# Mutations in a Nanobody Against a VOC Family Protein

The target is a VOC family protein from a Chloroflexota bacterium, and the binder is a nanobody. Residues are numbered sequentially along each chain as shown.

Target sequence: MVLQLAKAGMDVAIVVTDAERMVGFYRDTLGLTFQRSRQTGPGGTMHLLECGDSLLKLLDPPEPPPHRHARGGTRAQTGLRYLTIHVHNIDELVARCEAAGCHFPVPLRDSTGEGRYCQIEDPEGNVVQLQQLD

Starting binder sequence: EVQLVESGGGVVQPGGSLRLSCAASGSISNFIMAAWYRQAPGKQRELVALIFGSGTIDSADSVKGRFTISRVNAKDTVYLQMNSLRPEDTALYYCYMMVRRGSGYVKYWGQGTLVTVSS

In silico complex, binder last:
């Protein structure tokens, strides 16, 4: 028995401390489509943004967690360290991110056989890889 | 070497209009984005408006509805139409362009043009 997908995407959740700033980054700088906000069972708020068939979920819990993740991507700690968004307009996105003052842990470069990519940080230090095959 | 030259700055009364121009001294290929930034005395430089090669534009909330960025592709010229000017718009306005070169980018800045809004 193999996995039988109901949709061609995977949803990802990020717990946030500043939901307004985080929604603004993904919606306005990266251009993801804001879908809606909903209440969670324990009383928090979840903001849903569309990335193709995937959802990026920004979870604003009712009580802030006691610890923040370590910045620095794959070298800082184990666990989920970045996500990749495959795009057709990487040059425009790089320009948008630079105009917004984003930090680029990995500046734009070519990857032999994998196209061009860069890594940026969102306002809370989560790493997003932008990648364009051609 | 490409140089950006701004013009159109000056002194204007509140409620007035100005049109800033930014011309490139050479041909711009592989254009990605142009922008206007401004810096008032004692403040950090801030983005005012931007336009991408796609034609998409955006502007800061403080100038939205009053300032309009545009570009004439054939001339490599970028404009900022500034309407309903206010004293807080007083600043040195800088033109910025970003182009693709090889696997990287080249960024050009103008020297700035002064806009003074005073009664």
């Amino acid at each position: 028995m193999v996995l039988q997908l109901a949709k061609a995407g995977m949803d990802v959740a990020i717990v946030v401390t500043d939901a307004e700033r985080m929604v603004g980054f993904y919606r306005d700088t990266l251009g993801l489509t804001f879908q809606r906000s909903r209440q969670t069972g324990p009383g928090g708020t979840m903001h849903l943004l569309e990335c193709g068939d995937s959802l990026l979920k920004l979870l604003d819990p009712p009580e802030p967690p006691p610890h923040r993740h370590a910045r620095g991507g794959t070298r800082a700690q184990t666990g989920l360290r970045y996500l990749t968004i495959h795009v057709h307009n990487i040059d425009e996105l790089v320009a948008r991110c630079e105009a917004a003052g984003c930090h680029f842990p990995v500046p734009l470069r070519d990857s032999t056989g994998e196209g061009r990519y860069c890594q940026i940080e969102d306002p809370e230090g989560n790493v997003v890889q932008l990648q364009q095959l051609d | 070497e490409v140089q950006l030259v701004e013009s159109g700055g000056g002194v204007v009364q509140p409620g007035g209009s100005l049109r800033l121009s930014c011309a490139a001294s050479g041909s711009i290929s592989n254009f990605i984005m142009a922008a206007w930034y401004r810096q008032a005395p004692g403040k950090q430089r801030e983005l005012v408006a931007l336009i991408f090669g796609s034609g998409t534009i955006d502007s800061a909330d403080s100038v939205k509805g009053r300032f309009t960025i545009s570009r004439v592709n054939a001339k490599d010229t970028v404009y900022l139409q500034m309407n309903s000017l206010r004293p807080e718009d007083t600043a040195l306005y800088y033109c910025y362009m970003m182009v693709r070169r090889g696997s990287g980018y080249v960024k050009y800045w103008g020297q700035g043009t002064l806009v003074t809004v005073s009664s």

The structures and the binding outcomes alike are computed from models of the complex, not measured.

## M98L

The starting design is the current lead. Its M98, in CDR3, lies against the target's A95. The mutation swaps one hydrophobic side chain for another, trading methionine's flexible chain for leucine's branched one. Is the M98L candidate worse at binding than the current lead?

Yes, it is predicted to be far worse, and M98 stays. The model finds no reliable placement for L98, so there are no new contacts to read. Since both residues are hydrophobic, shape is the likelier problem, though the contacts cannot confirm it.

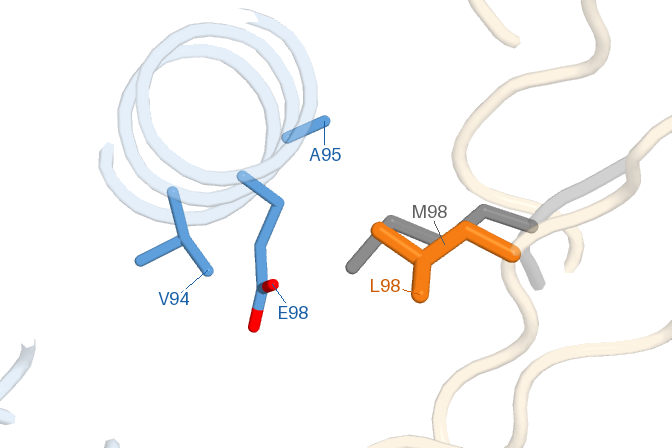
Close-up of M98L near target residues V94, A95 and E98, with the old side chain in gray, the new one in orange and the target in blue. The close-ups each come from a single predicted structure, whose polar contacts are dashed; the text follows the consensus of the predictions, so the two can differ.

## F52K

Binder residue F52, in CDR2, covers target residues E92, A95 and R96 with its aromatic ring. The mutation puts a long, positively charged lysine there. Give a verdict on F52K: tighter, looser or the same binding?

Much looser, by prediction, so F52 is kept. K52 has no trustworthy position in the model. A likely reason is that lysine gives up the ring's hydrophobic surface and brings a positive charge towards R96, which is also positive; E92 nearby does not seem to make up for that.

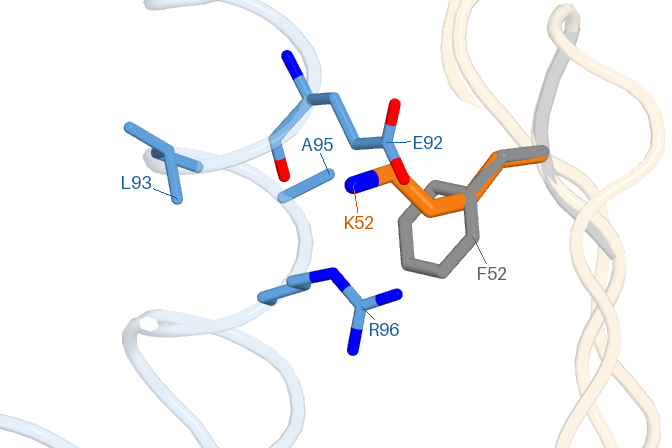
Close-up of F52K, laid onto the earlier design's pose, with target residues E92, L93, A95 and R96.

## I32S

I32, in the binder's CDR1, rests its greasy side chain against the target's D91. Serine is smaller and polar. If I32S is introduced, does binding go down?

Yes, it is predicted to drop, and the current lead is unchanged. S32 makes only marginal contact with D91. The plausible explanation is size: serine is too short to replace the surface that isoleucine buries.

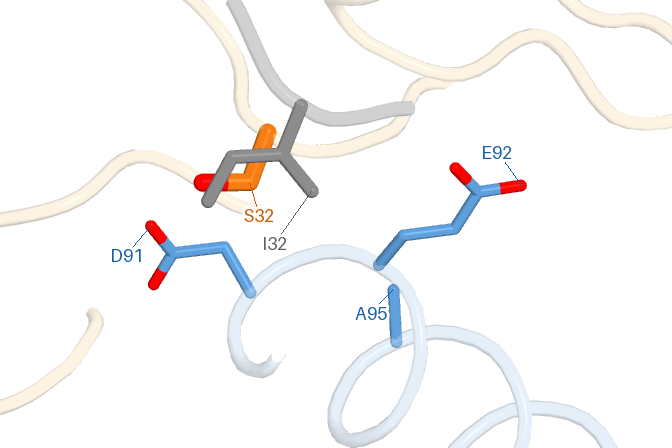
Close-up of I32S with target residues D91, E92 and A95.

## Y105F

Y105, in CDR3, hydrogen-bonds to the target's D91 and also packs against D91, V94 and L108. Phenylalanine keeps the ring but lacks the hydroxyl group. Is binding to the target lower or higher after Y105F?

Lower, according to the prediction, so the tyrosine remains. F105 still packs on V94 and L108 but no longer touches D91, and a new contact between the binder's M98 and the target's E98 does not rescue the candidate. The loss probably reflects the missing interaction with D91, which a bare aromatic ring cannot hydrogen-bond through a hydroxyl.

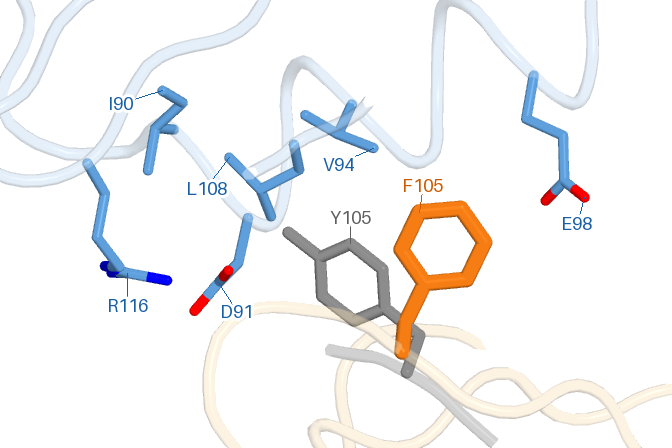
Close-up of Y105F with target residues I90, D91, V94, E98, L108 and R116.

## R100D

The binder's R100, in CDR3, forms a salt bridge with the target's D91. It also packs on R116, whose positive charge matches its own. The mutation reverses the charge at position 100. Is the R100D candidate worse at binding than the current lead?

Yes, far worse by prediction, and R100 stays. The model gives D100 no dependable placement. Charge offers a simple reading: an acid would face D91, another acid, and the possible attraction to R116 evidently does not compensate.

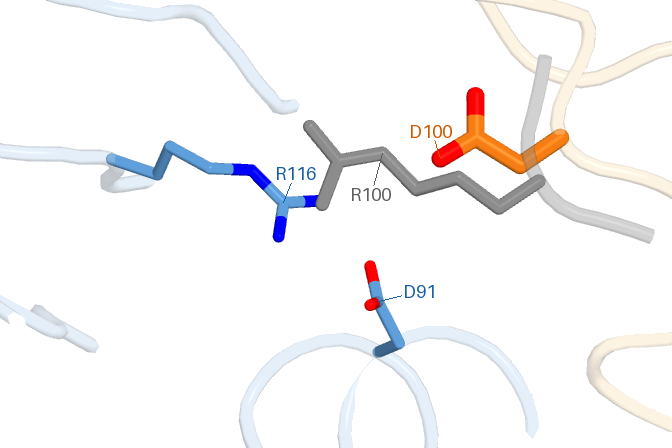
Close-up of R100D with target residues D91 and R116.

## K107R

K107, in CDR3, makes a salt bridge with the target's E98. Arginine is also positively charged, but spreads that charge over a larger group. Give a verdict on K107R: tighter, looser or the same binding?

Tighter, the model predicts, and K107R is carried forward in the new current lead. R107 makes the same salt bridge with E98, so the listed contacts do not explain the gain. Arginine's broader charged group may suit the glutamate better, but that is only an inference.

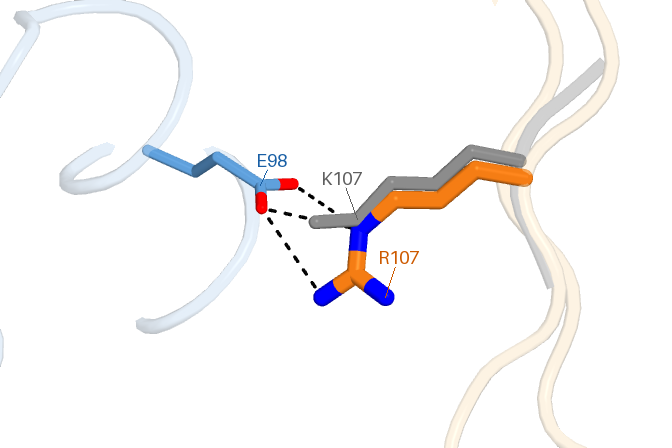
Close-up of K107R with target residue E98.

## F52Q

Back at position 52, the binder's F52 still packs on the target's E92, A95 and R96. Glutamine is uncharged but polar, so this candidate removes the ring without adding a charge. If F52Q is introduced, does binding go down?

Yes, a large drop is predicted, and F52 is retained. Q52, like K52, gets no confident position. Avoiding a charge is therefore not enough; a polar side chain probably makes a poor replacement for hydrophobic surface here.

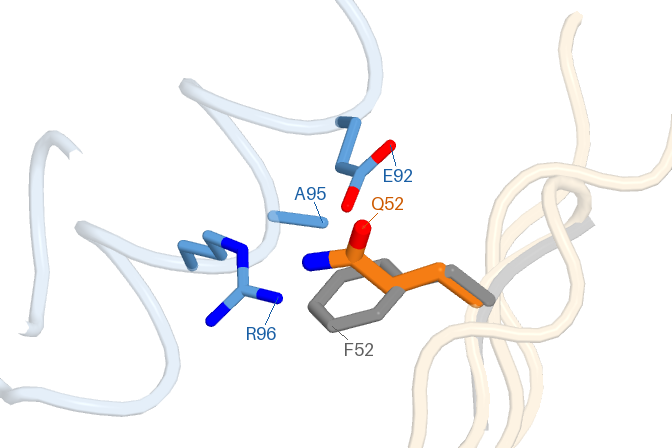
Close-up of F52Q, laid onto the earlier design's pose, with target residues E92, A95 and R96.

## F52I

Isoleucine is hydrophobic, like the phenylalanine it replaces, but smaller and branched close to the backbone. F52 has the same three partners on the target as before: E92, A95 and R96. Is binding to the target lower or higher after F52I?

Much lower, by prediction, leaving the current lead as it was. I52 packs only on E92, losing A95 and R96. Being hydrophobic is apparently insufficient; the side chain probably also needs the reach to cover more of this patch.

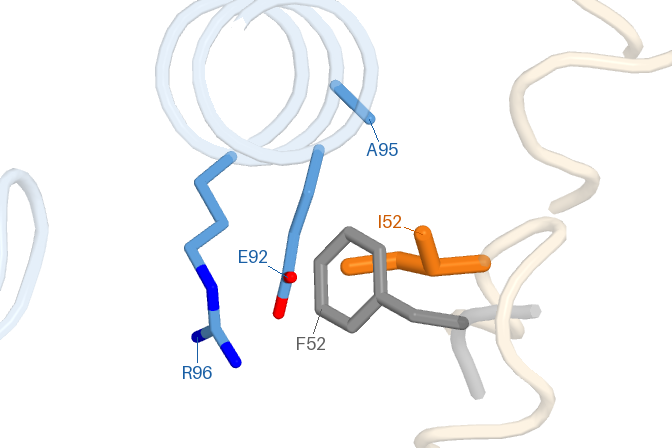
Close-up of F52I with target residues E92, A95 and R96.

## S54D, G104K and Y105L

This candidate carries three mutations at once. In CDR2, S54 hydrogen-bonds to the target's E92. In CDR3, G104 has no steady target contact, while Y105 hydrogen-bonds to D91 and packs on D91, V94 and L108. Is the triple mutant worse at binding than the current lead?

No, it is predicted to be better, and all three mutations are carried forward. D54 forms a salt bridge with R96, a natural pairing of opposite charges. K104 still touches nothing steadily. L105 loses the hydrogen bond but keeps all three packing partners, including D91, which F105 did not. Elsewhere, the binder's S103 gains a hydrogen bond to D110 and a backbone hydrogen bond to R116, while F52 loses its contact with E92. The gain belongs to the combination; nothing here separates the three contributions.

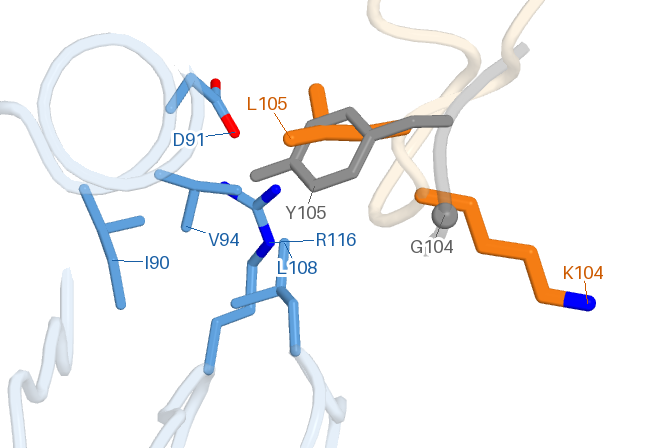
Close-up of Y105L and G104K with target residues I90, D91, V94, L108 and R116.

## D54Y

The current lead now has D54, whose acidic side chain pairs with the target's R96. Tyrosine replaces that charge with a large aromatic ring bearing a hydroxyl. Give a verdict on D54Y: tighter, looser or the same binding?

About the same, by prediction, so D54 is kept. Y54 packs on E92 and hydrogen-bonds to R96. These contacts plausibly make up for the lost salt bridge, which suggests that position 54 tolerates more than one kind of chemistry.

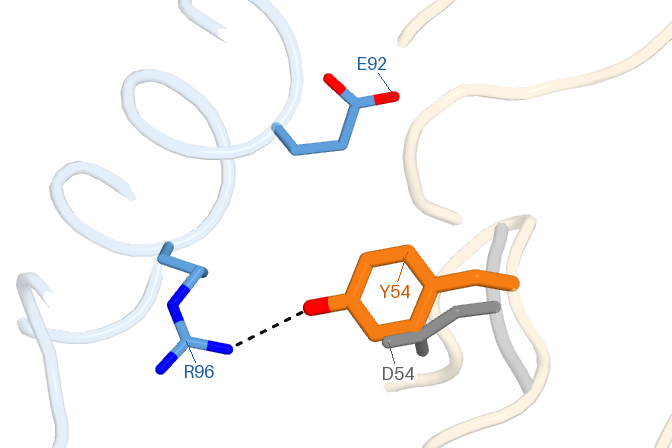
Close-up of D54Y with target residues E92 and R96.

## R100G

In the current lead, R100 keeps its salt bridge with the target's D91 and still sits near the like-charged R116. Glycine removes the side chain altogether. If R100G is introduced, does binding go down?

Yes, it is predicted to fall, and the arginine stays. G100 has no steady contact with the target. M98 gains a contact with E98, but M33 loses A95 and S103 loses its packing on D110. Relieving the crowding of charge near R116 seems to be worth less than the bridge to D91.

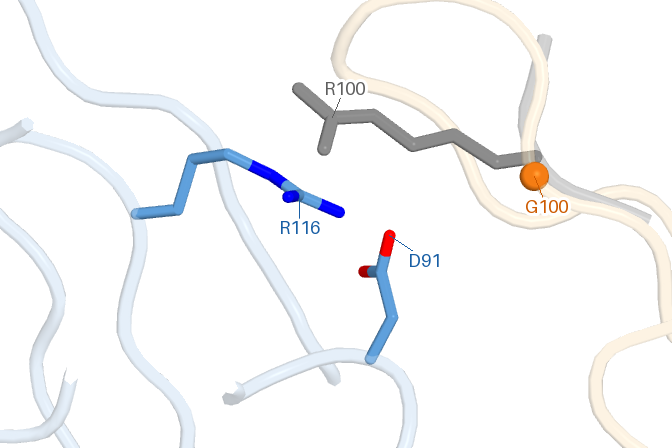
Close-up of R100G with target residues D91 and R116.

## Y96N

Y96, in the binder's CDR3, hydrogen-bonds to the target's E98. Asparagine is also polar but much smaller, and has no ring. Is binding to the target lower or higher after Y96N?

Far lower, the prediction says, so Y96 remains. N96 makes no steady target contact, and a new hydrogen bond from T56 to R96 does not offset that. Asparagine is probably too short to take over the tyrosine's role.

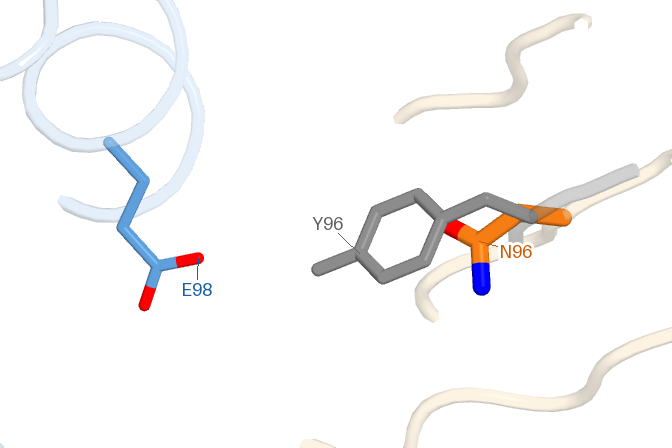
Close-up of Y96N with target residue E98.

## R100S

Serine at position 100 is small and uncharged, but unlike glycine it has a side chain that can hydrogen-bond. The R100 it replaces bridges to the target's D91 beside R116. Is the R100S candidate worse at binding than the current lead?

Yes, worse by prediction, and R100 is retained. S100 does hydrogen-bond to D91 and pack on it, yet M33 loses A95 and S103 loses its packing on D110. A neutral hydrogen bond is likely a weak substitute for a full charge pairing.

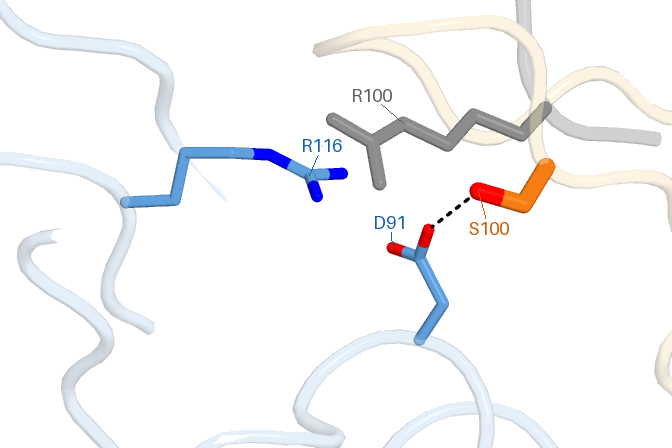
Close-up of R100S with target residues D91 and R116.

## Y96R

Arginine at position 96 would place a positive charge near the target's E98, the residue to which Y96 hydrogen-bonds. On charge alone, the pairing looks favorable. Give a verdict on Y96R: tighter, looser or the same binding?

Much looser, by prediction, and Y96 stays. R96 of the binder makes only slight contact with E98. The favorable charge goes unused, perhaps because a long, flexible chain does not fill the tyrosine's place, though the contacts do not settle why.

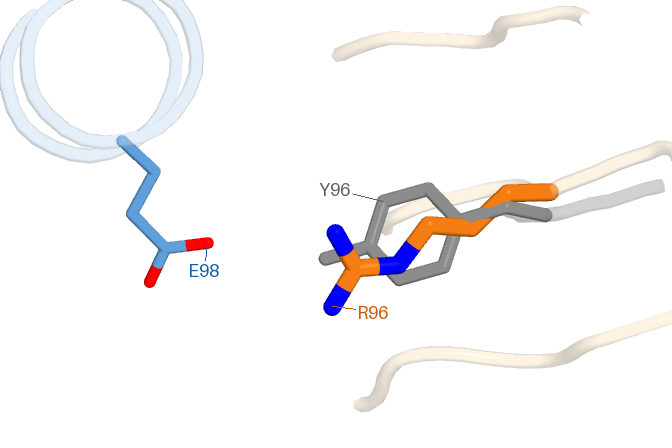
Close-up of Y96R with target residue E98.

## F52M

In the current lead, F52 packs on the target's A95 and R96. Methionine is hydrophobic but unbranched, longer than isoleucine and more flexible than phenylalanine. If F52M is introduced, does binding go down?

No, it is predicted to go up, and F52M is carried forward. M52 packs on E92 and R96. Around it, I32 gains E92, while M33 and L47 both gain A99. D54 loses its salt bridge with R96, evidently without cancelling the benefit. A flexible hydrophobic chain may let the neighboring residues settle closer to the target.

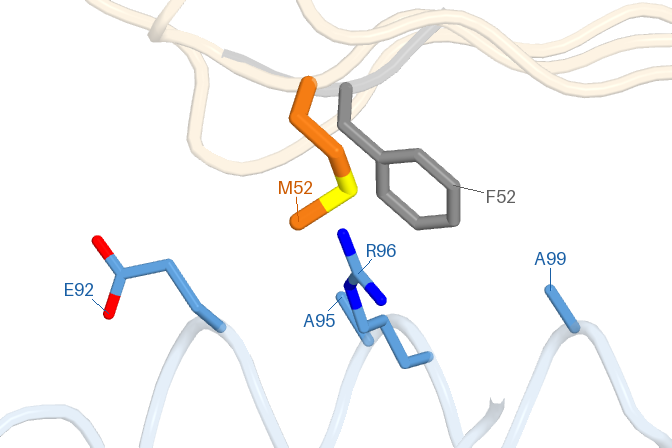
Close-up of F52M with target residues E92, A95, R96 and A99.

## The overall best design

The F52M candidate is the overall best, predicted to bind far better than the starting design. It combines F52M, S54D, G104K, Y105L and K107R.

Final binder sequence: EVQLVESGGGVVQPGGSLRLSCAASGSISNFIMAAWYRQAPGKQRELVALIMGDGTIDSADSVKGRFTISRVNAKDTVYLQMNSLRPEDTALYYCYMMVRRGSKLVRYWGQGTLVTVSS

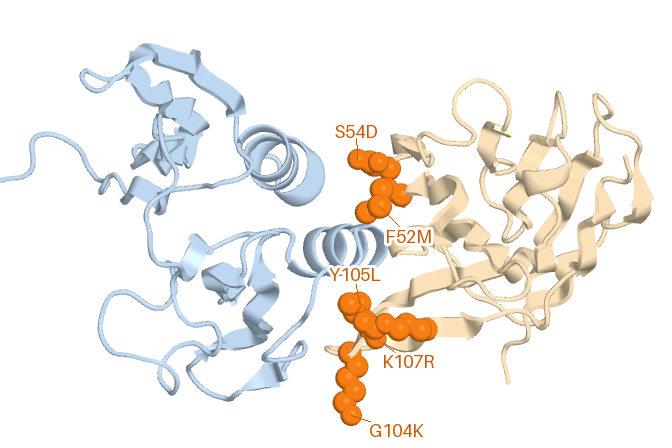
The whole final complex, with the target in pale blue, the binder in pale orange and the side chains that differ from the start as orange spheres.

## What this target wants from a binder

The predictions favor a binder that combines hydrophobic cover with well-placed positive charge. The target's site mixes acids (D91, E92, E98, D110) with small alanines (A95, A99) and two arginines (R96, R116).

Position 52 wants a hydrophobic side chain with reach. Methionine does best and phenylalanine serves, while isoleucine, glutamine and lysine all fare far worse, although those three were tried in earlier versions of the binder. Position 98 favors methionine over leucine, and position 32 favors isoleucine over serine.

Position 100 needs a positive charge for D91: glycine and serine weaken predicted binding, and aspartate is worse still. Position 107 also suits a positive charge, facing E98, with arginine preferred to lysine. Yet charge is no cure-all, since position 96 favors tyrosine over arginine as well as asparagine.

At position 105, contact with D91 appears to matter. Phenylalanine loses it and does worse; leucine keeps it, but was tested only alongside S54D and G104K, so its own effect is unknown. Position 54 looks forgiving, with aspartate and tyrosine about equal.

What to avoid, then, is an acid facing D91, a polar or short branched side chain at position 52, and any swap that matches charge while giving up contact.